# Antibody Fv variants against glutaredoxin

The target was glutaredoxin from Enterobacterales: MQIFDKIKKQINNNHVILYMKGNPKNPQCGFSDRTVKIILFYKIKFTYIDVLKNPDIRKYLPKYANWPTFPQLWVNKELIGGYDILYTLHNNGQLKNILNFKNII

The starting Fv, numbered sequentially along each chain, was: VH: QVQLVQSGAEVKKPGASVKVSCKASGYKIIHHFLHWVRQAPGQGLEWMGWITYAIGDTNYAQKFQGRVTMTRDTSISTAYMELSRLRSDDTAVYYCARARSQLGGVRSGALDYWGQGTLVTVSS VL: DIQMTQSPSSLSASVGDRVTITCRASQSVGNALNWYQQKPGKAPKLLIYAASRLQSGVPSRFSGSGSGTDFTLTISSLQPEDFATYYCQQGLDITVTFGQGTKVEIK

Folding the sequences together gives this model.
Amino acid sequence: MQIFDKIKKQINNNHVILYMKGNPKNPQCGFSDRTVKIILFYKIKFTYIDVLKNPDIRKYLPKYANWPTFPQLWVNKELIGGYDILYTLHNNGQLKNILNFKNII
Amino acid sequence: QVQLVQSGAEVKKPGASVKVSCKASGYKIIHHFLHWVRQAPGQGLEWMGWITYAIGDTNYAQKFQGRVTMTRDTSISTAYMELSRLRSDDTAVYYCARARSQLGGVRSGALDYWGQGTLVTVSS
Amino acid sequence: DIQMTQSPSSLSASVGDRVTITCRASQSVGNALNWYQQKPGKAPKLLIYAASRLQSGVPSRFSGSGSGTDFTLTISSLQPEDFATYYCQQGLDITVTFGQGTKVEIK
């Protein structure tokens, strides 16, 4: 599918990419809001995609990932998870290593 | 441990409906797609569709569009598949199966855990 | 719609034989190809996912190879418990398709 190639390119070309509802300055759901605030704590360079403005991605990324919800954080071409996973990794100190701190802004 | 436990066998007459349940335990159900697959006696596996627990989104195989309805109740970790206007050739074992997520791995779309199956017999 | 064609439809083999089953997709599925074993009266069991990765608890005599359109399941030394029907399945598309199955029988 053309859309799966588009998603693959986005994930391959962006070391840290967040698929969220809304944008970092104006999140449009509570899980997207809480997730982006965790990521912003690390002060790293990242790309976001607002899935409310990208309906093809909103429809097909869940099947591409076999992960049905947003937000979705992808790092180094791998799905890390959504809010509940990031919250756990943040609190146990593992998220810093996953985000590859060498990407500090 | 991941478990999918389905409702018991059913006998139905042509024209009736059947609703099969699938109760999940041992994993975070909101992270996964749930698929329904049937198998007629002596036949291969036939995909019917999927549903998500988290938001209730569905996708049905074209053959079943208009006859199948998949629903879920996240509060009791249970998915349902309802098939209407039953025919004798709907006699099959109906399975629910969990899709493997891509979390930390490669994209496969594999169905890694299956329910025990529910025999639905449609006869006059 | 991605069509999945298995070969052969059935085969007879002896314990200790090397068994090879092939699966062909009508268009590329990358490595999103999975293999299942099913014994009579039982649910299918995942053996191999993503073409070559062994599911937890599956014996190492099972292996998978291939990418794109052509895939192979190999049983290096057939055991009595391996007499079953085997299915391939593509997991790339929004829909799912299975091969028609390959029955492995005692000679």
């Amino acid at each position: 599918m053309q859309i799966f190639d588009k998603i693959k390119k986005q994930i391959n070309n962006n070391h840290v990419i967040l698929y969220m509802k809304g944008n970092p300055k104006n999140p449009q759901c509570g899980f997207s809001d809480r997730t982006v605030k965790i990521i912003l704590f690390y002060k790293i360079k990242f790309t976001y995609i607002d899935v409310l403005k990208n309906p093809d991605i909103r429809k097909y990324l869940p099947k591409y990932a076999n992960w049905p919800t947003f937000p979705q954080l992808w790092v180094n071409k791998e799905l890390i998870g959504g809010y509940d996973i990031l919250y756990t990794l943040h609190n146990n100190g593992q998220l810093k290593n996953i985000l590859n701190f060498k990407n500090i802004i | 441990q991941v478990q999918l436990v389905q409702s018991g066998a059913e006998v139905k007459k042509p024209g009736a409906s059947v609703k099969v349940s699938c109760k999940a335990s041992g994993y975070k159900i909101i992270h996964h797609f749930l698929h329904w697959v049937r198998q007629a006696p002596g036949q291969g596996l036939e995909w019917m569709g999927w549903i998500t627990y988290a938001i209730g989104d569905t996708n049905y195989a074209q053959k079943f569009q208009g006859r199948v309805t998949m629903t879920r109740d996240t509060s009791i970790s249970t998915a349902y598949m309802e098939l209407s206007r039953l025919r004798s050739d709907d006699t099959a074992v109906y399975y629910c199966a969990r899709a493997r997520s891509q979390l930390g791995g490669v994209r496969s779309g594999a169905l890694d855990y299956w329910g025990q199956g529910t025999l639905v017999t449609v006869s006059s | 719609d991605i069509q999945m064609t298995q070969s052969p439809s059935s085969l007879s083999a002896s314990v200790g034989d090397r068994v090879t089953i092939t699966c062909r997709a009508s268009q590329s599925v990358g490595n999103a190809l999975n293999w299942y074993q099913q014994k009579p009266g039982k649910a299918p069991k995942l053996l191999i996912y993503a073409a070559s990765r062994l599911q937890s608890g599956v014996p190492s005599r099972f292996s998978g190879s291939g990418s794109g359109t052509d895939f192979t399941l190999t049983i290096s030394s057939l055991q009595p418990e391996d007499f079953a029907t085997y299915y391939c399945q593509q997991g790339l598309d929004i829909t799912v398709t299975f091969g028609q199955g390959t029955k492995v029988e005692i000679k």

All structures and binding outcomes here were computed by a structure prediction model, and none was measured in an assay.

## The heavy chain loops

With tyrosine in place of heavy Leu103, the binder's predicted hold on the target loosened relative to the starting design. This CDR-H3 leucine had rested against a hydrophobic patch formed by target Trp67, Leu79 and Ile80. The model could not place the tyrosine variant reliably, so the reason is an inference: a longer, rigid side chain with a polar tip may have fitted the patch poorly.

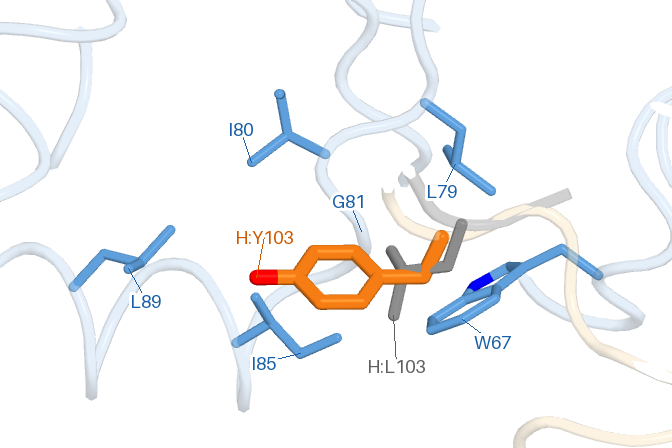
Tyrosine in place of heavy Leu103 near target Trp67, Leu79 and Ile80, with the old side chain gray, the new one orange and target residues blue. The close-ups each come from a single predicted structure, whose polar contacts are dashed; some don't hold up in repeat predictions, and the text doesn't count them.

Given valine in place of heavy Gln102, the model expected weaker binding than for the starting design. The glutamine had lain against target Ala65 and Trp74, with a hydrogen bond from its backbone to that of Ala65. No dependable binding geometry emerged for valine, whose branch close to the main chain may have restricted the shape of CDR-H3.

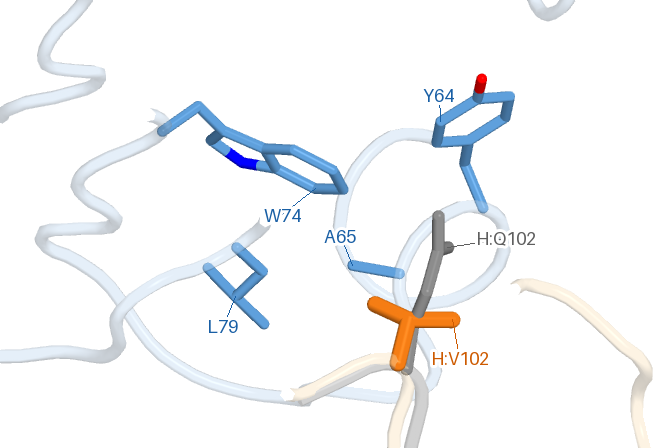
Valine in place of heavy Gln102, with target Tyr64, Ala65, Trp74 and Leu79.

Following the introduction of phenylalanine in place of heavy His31, the target was predicted to be bound less well than by the starting design. In CDR-H1, the histidine had both contacted target Trp67 and Ile85 and hydrogen bonded to target Asp84. Phenylalanine offers a ring but no polar atom for that bond, a plausible cost, although the variant's placement was uncertain.

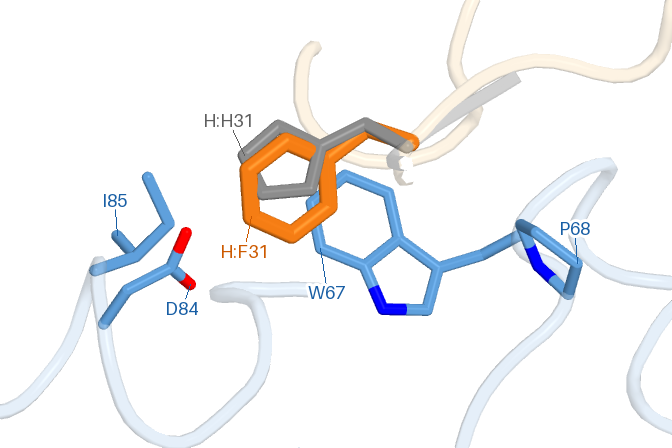
Phenylalanine in place of heavy His31, overlaid on the starting design's pose, with target Trp67, Asp84 and Ile85.

With glutamate in place of heavy Ile55, the modelled grip tightened, and this design became the current lead. The CDR-H2 isoleucine had only grazed target Pro68, whereas glutamate formed salt bridges with target Lys21 and Arg58. An acid probably suited these basic neighbours better than a hydrocarbon did.

Contacts shifted elsewhere too. Heavy Asp57 gained a salt bridge to target Arg58, and the backbones of light Gly91 and Asp93 gained hydrogen bonds to target Lys63. Meanwhile, heavy Phe33 lost contact with target Lys63, heavy Leu103 with target Ile80, and heavy Gln102 gave up its backbone bond to target Ala65.

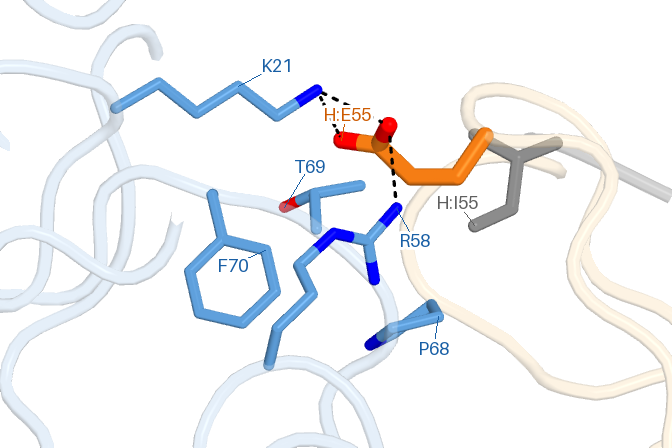
Glutamate in place of heavy Ile55, with target Lys21, Arg58 and Pro68.

Given tryptophan in place of heavy Phe33, the model expected greatly diminished binding compared with the current lead. The CDR-H1 phenyl ring had nestled against target Pro62, Asn66, Trp67 and Pro68. The variant had no trustworthy position on the target, perhaps because the larger indole did not fit that space.

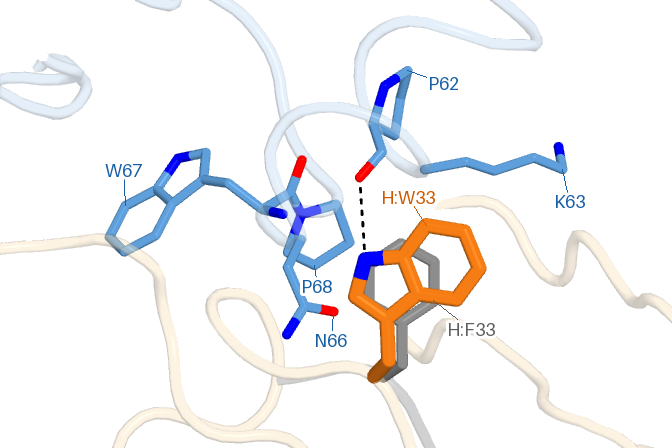
Tryptophan in place of heavy Phe33, with target Pro62, Asn66, Trp67 and Pro68.

Following a switch to leucine in place of heavy His31, predicted binding fell far below that of the current lead. The model left it unclear what became of the histidine's contacts with target Trp67, Ile85 and Asp84. Leucine, like phenylalanine, cannot hydrogen bond through its side chain, which suggested that hydrophobic contact alone was insufficient here.

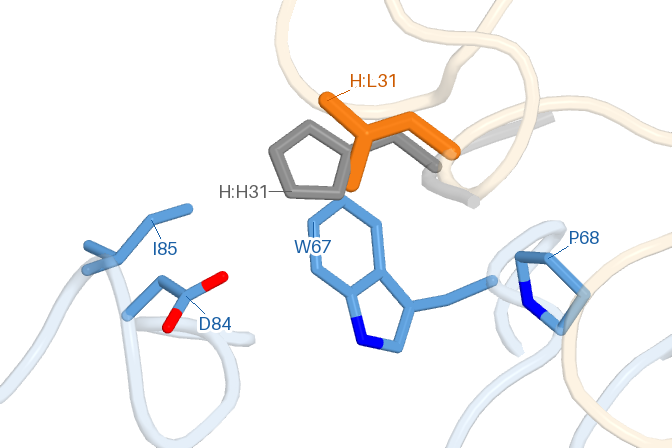
Leucine in place of heavy His31, with target Trp67, Asp84 and Ile85.

With phenylalanine in place of heavy His32, the computed hold was looser than the current lead's. This histidine had merely brushed target Pro68, and the variant could not be positioned with confidence, so the contacts did not explain the loss.

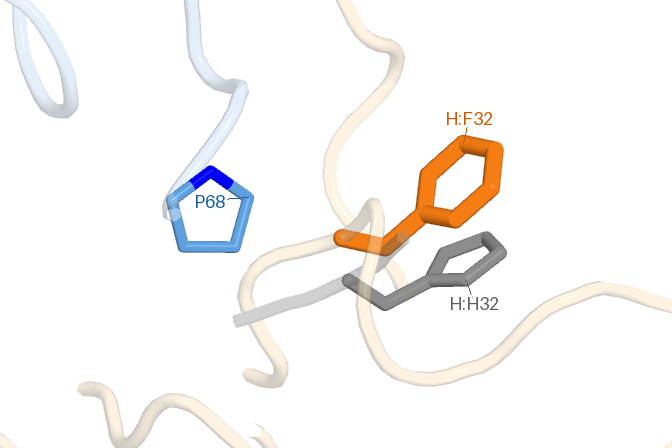
Phenylalanine in place of heavy His32, beside target Pro68.

## CDR-L3 and the heavy loops around target Arg58 to Pro68

Given lysine in place of light Gly91, the model expected much poorer binding than for the current lead. This CDR-L3 glycine had hydrogen bonded through its backbone to target Lys63. The new complex was too uncertain to interpret, but a long, positive side chain could have crowded the site and repelled the target's lysine.

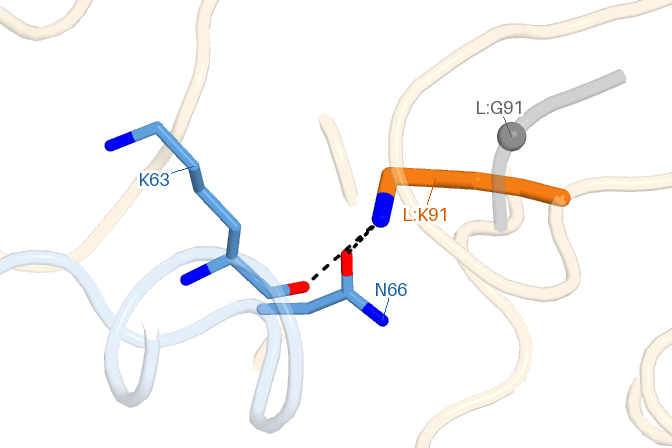
Lysine in place of light Gly91, with target Lys63 and Asn66.

Following a change to serine in place of heavy Glu55, the target was predicted to be bound far more weakly than by the current lead. Serine is short and neutral, so it could not reproduce the salt bridges to target Lys21 and Arg58. Their loss was the likely cause, though the model settled on no clear arrangement.

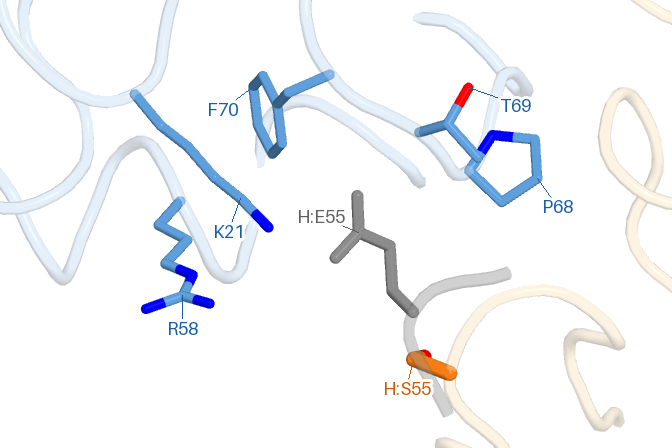
Serine in place of heavy Glu55, with target Lys21 and Arg58.

With leucine in place of heavy His32, the predicted hold slackened sharply against the current lead. Again there was no reliable complex, and the histidine's glancing contact with target Pro68 explained little. Since both nonpolar replacements lost ground, its polar ring may have helped to shape CDR-H1 between heavy His31 and Phe33.

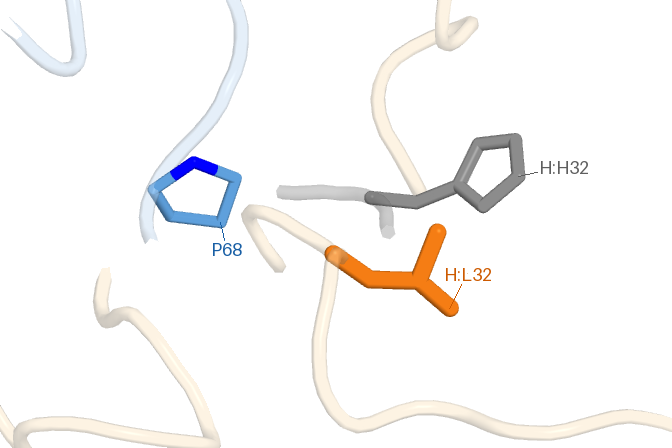
Leucine in place of heavy His32, beside target Pro68.

Given arginine in place of light Gly91, expected binding dropped far below the current lead's. Whether the backbone bond to target Lys63 survived could not be judged from the uncertain structure. Like lysine, arginine brought bulk and positive charge near a basic target residue, and either could have hurt.

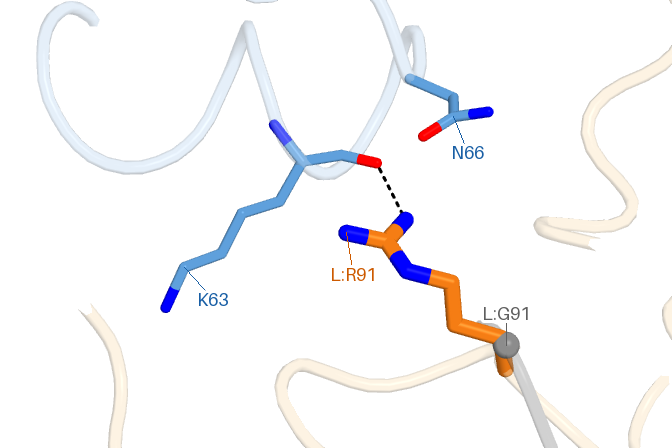
Arginine in place of light Gly91, with target Lys63 and Asn66.

Following a swap to leucine in place of light Ile94, the target was modelled as much less well bound than by the current lead. The isoleucine had leaned on target Lys59, Tyr60 and Lys63, while the leucine design found no convincing placement. These side chains are isomers, so the position of the branch probably mattered, either for packing or for loop shape.

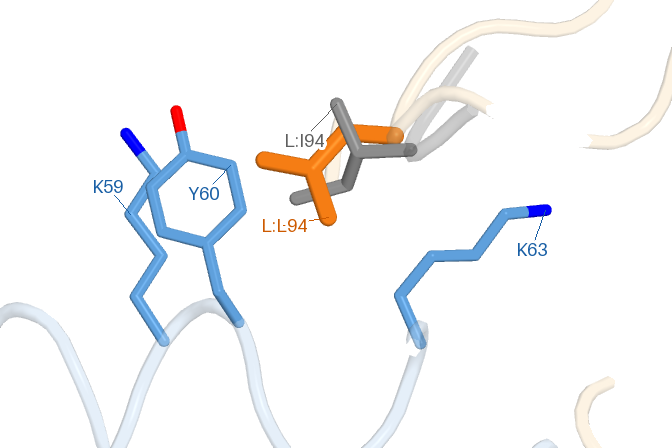
Leucine in place of light Ile94, with target Lys59, Tyr60 and Lys63.

With isoleucine in place of heavy Phe33, the computed grip was far weaker than the current lead's. The ring that had met target Pro62, Asn66, Trp67 and Pro68 was gone, and the binding geometry became doubtful. Aromatic faces often stack well on prolines, and together with the tryptophan result this suggested a need for a flat ring of limited size.

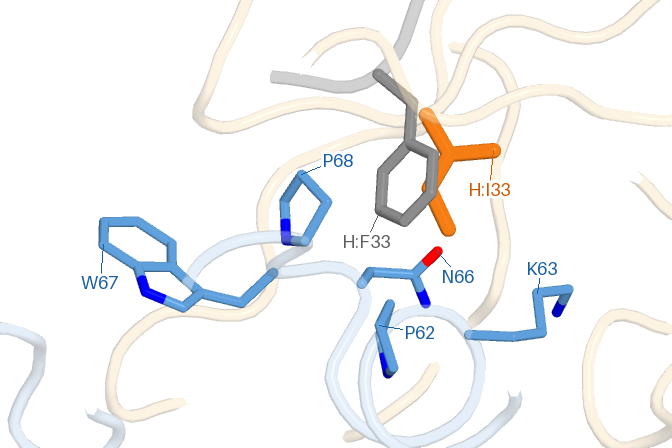
Isoleucine in place of heavy Phe33, with target Pro62, Asn66, Trp67 and Pro68.

## CDR-H3 at target Ala65 and Asn66

Given glycine in place of heavy Gln102, the model expected greatly improved binding, and this design, which kept heavy Glu55, became the current lead. In the previous lead, the glutamine had sat against target Ala65 and Asn66. Glycine instead made a main-chain hydrogen bond to the backbone of Asn66, and heavy Phe33 regained contact with target Lys63. Having no side chain, glycine may have let the loop bend or approach in a way that neither glutamine nor valine allowed.

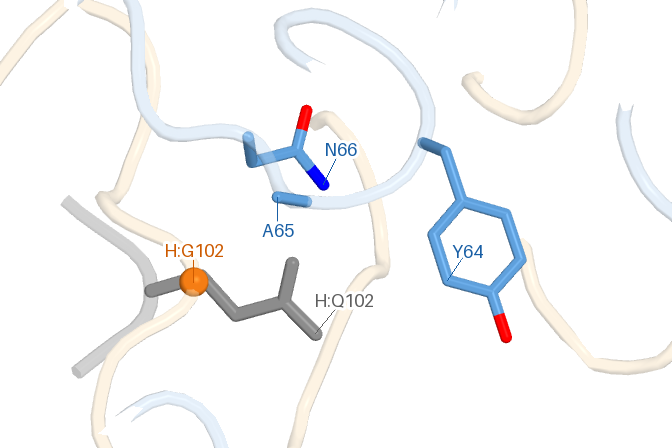
Glycine in place of heavy Gln102, with target Tyr64, Ala65 and Asn66.

## The target's basic side chains

Following the introduction of leucine in place of light Gly91, the target was predicted to be bound less well than by the current lead. Leucine pressed against target Lys63 where glycine had made a backbone hydrogen bond. Light Asp93 also lost its backbone bond to that lysine, although heavy Arg107 gained one to target Asn66. Because an uncharged replacement also did worse, bulk itself probably disturbed the polar contacts around the lysine.

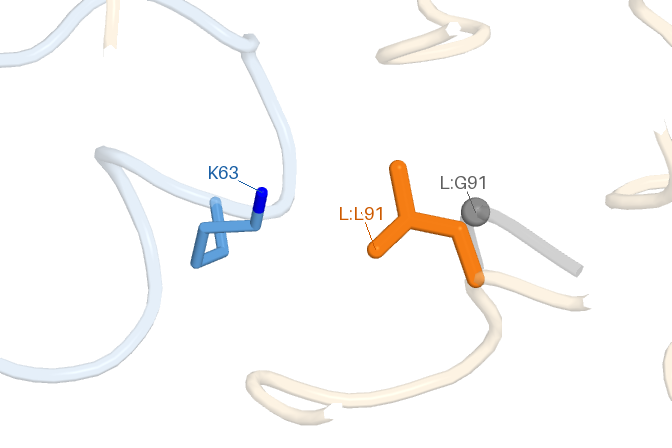
Leucine in place of light Gly91, beside target Lys63.

With aspartate in place of light Val96, the predicted hold tightened, and this design became the current lead, retaining heavy Glu55 and Gly102. Valine had made no lasting contact with the target, but aspartate formed a salt bridge with target Lys63. It likely helped by supplying a countercharge for a lysine already held by the CDR-L3 backbone. The backbones of heavy Ser108 and Gly109 also gained hydrogen bonds to target Asn66.

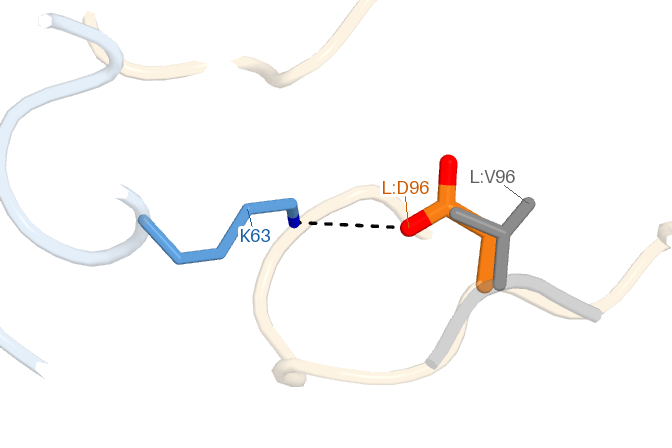
Aspartate in place of light Val96, beside target Lys63.

Given aspartate in place of heavy Glu55, the model expected far weaker binding than for the current lead. Glutamate had bridged to target Lys21 and Arg58, whereas aspartate scarcely reached Lys21, and heavy Asp57 lost its own salt bridge to Arg58. The charge was the same, so the shortening by one methylene was the likely problem.

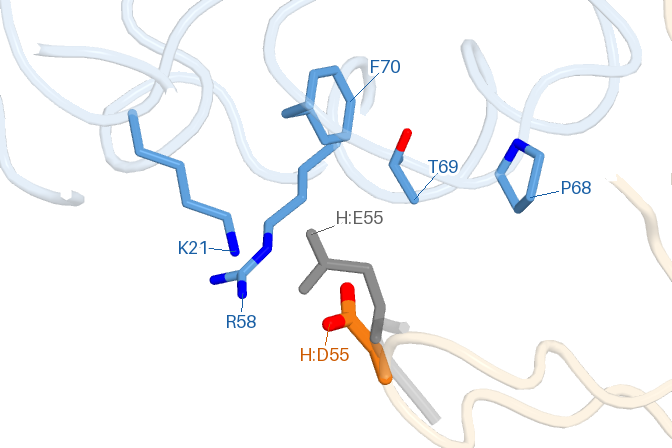
Aspartate in place of heavy Glu55, with target Lys21 and Arg58.

## The interface as a whole

The best design carried glutamate in place of heavy Ile55, glycine in place of heavy Gln102 and aspartate in place of light Val96. Its interface was modelled with confidence, and its predicted binding was far better than the starting design's.

Its sequence was: VH: QVQLVQSGAEVKKPGASVKVSCKASGYKIIHHFLHWVRQAPGQGLEWMGWITYAEGDTNYAQKFQGRVTMTRDTSISTAYMELSRLRSDDTAVYYCARARSGLGGVRSGALDYWGQGTLVTVSS VL: DIQMTQSPSSLSASVGDRVTITCRASQSVGNALNWYQQKPGKAPKLLIYAASRLQSGVPSRFSGSGSGTDFTLTISSLQPEDFATYYCQQGLDITDTFGQGTKVEIK

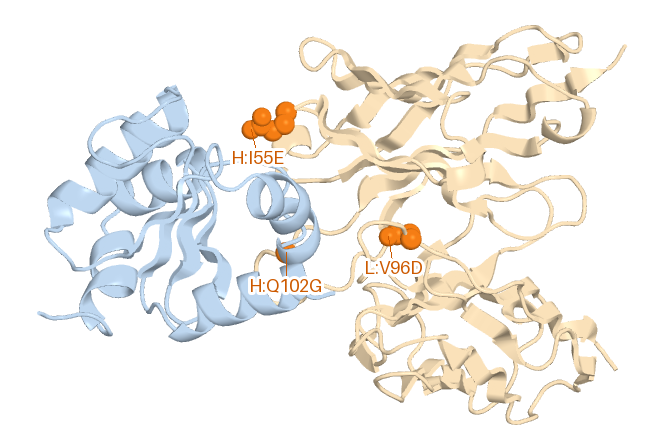
The whole final complex, with the target pale blue, the binder pale orange and side chains that differ from the start as orange spheres.

The predictions favored acids that could reach the target's basic residues: glutamate at heavy 55 for Lys21 and Arg58, supported by heavy Asp57, and aspartate at light 96 for Lys63. They favored glycine where the binder's backbone made the contact, at heavy 102 against target Asn66 and at light 91 against target Lys63.

Around target Trp67 and Pro68, the preferred side chains were a histidine able to bond to target Asp84 at heavy 31, a phenyl ring at heavy 33 and an aliphatic leucine at heavy 103. Isoleucine was preferred at light 94 against target Tyr60, and histidine at heavy 32 despite its minimal contact.

The predictions argued against nonpolar replacements for either histidine, bulky or basic residues at light 91, valine at heavy 102, tyrosine at heavy 103, and a shorter or uncharged residue at heavy 55. Even similar chemistry was no safeguard, since tryptophan or isoleucine at heavy 33 and leucine at light 94 all cost a great deal of predicted binding.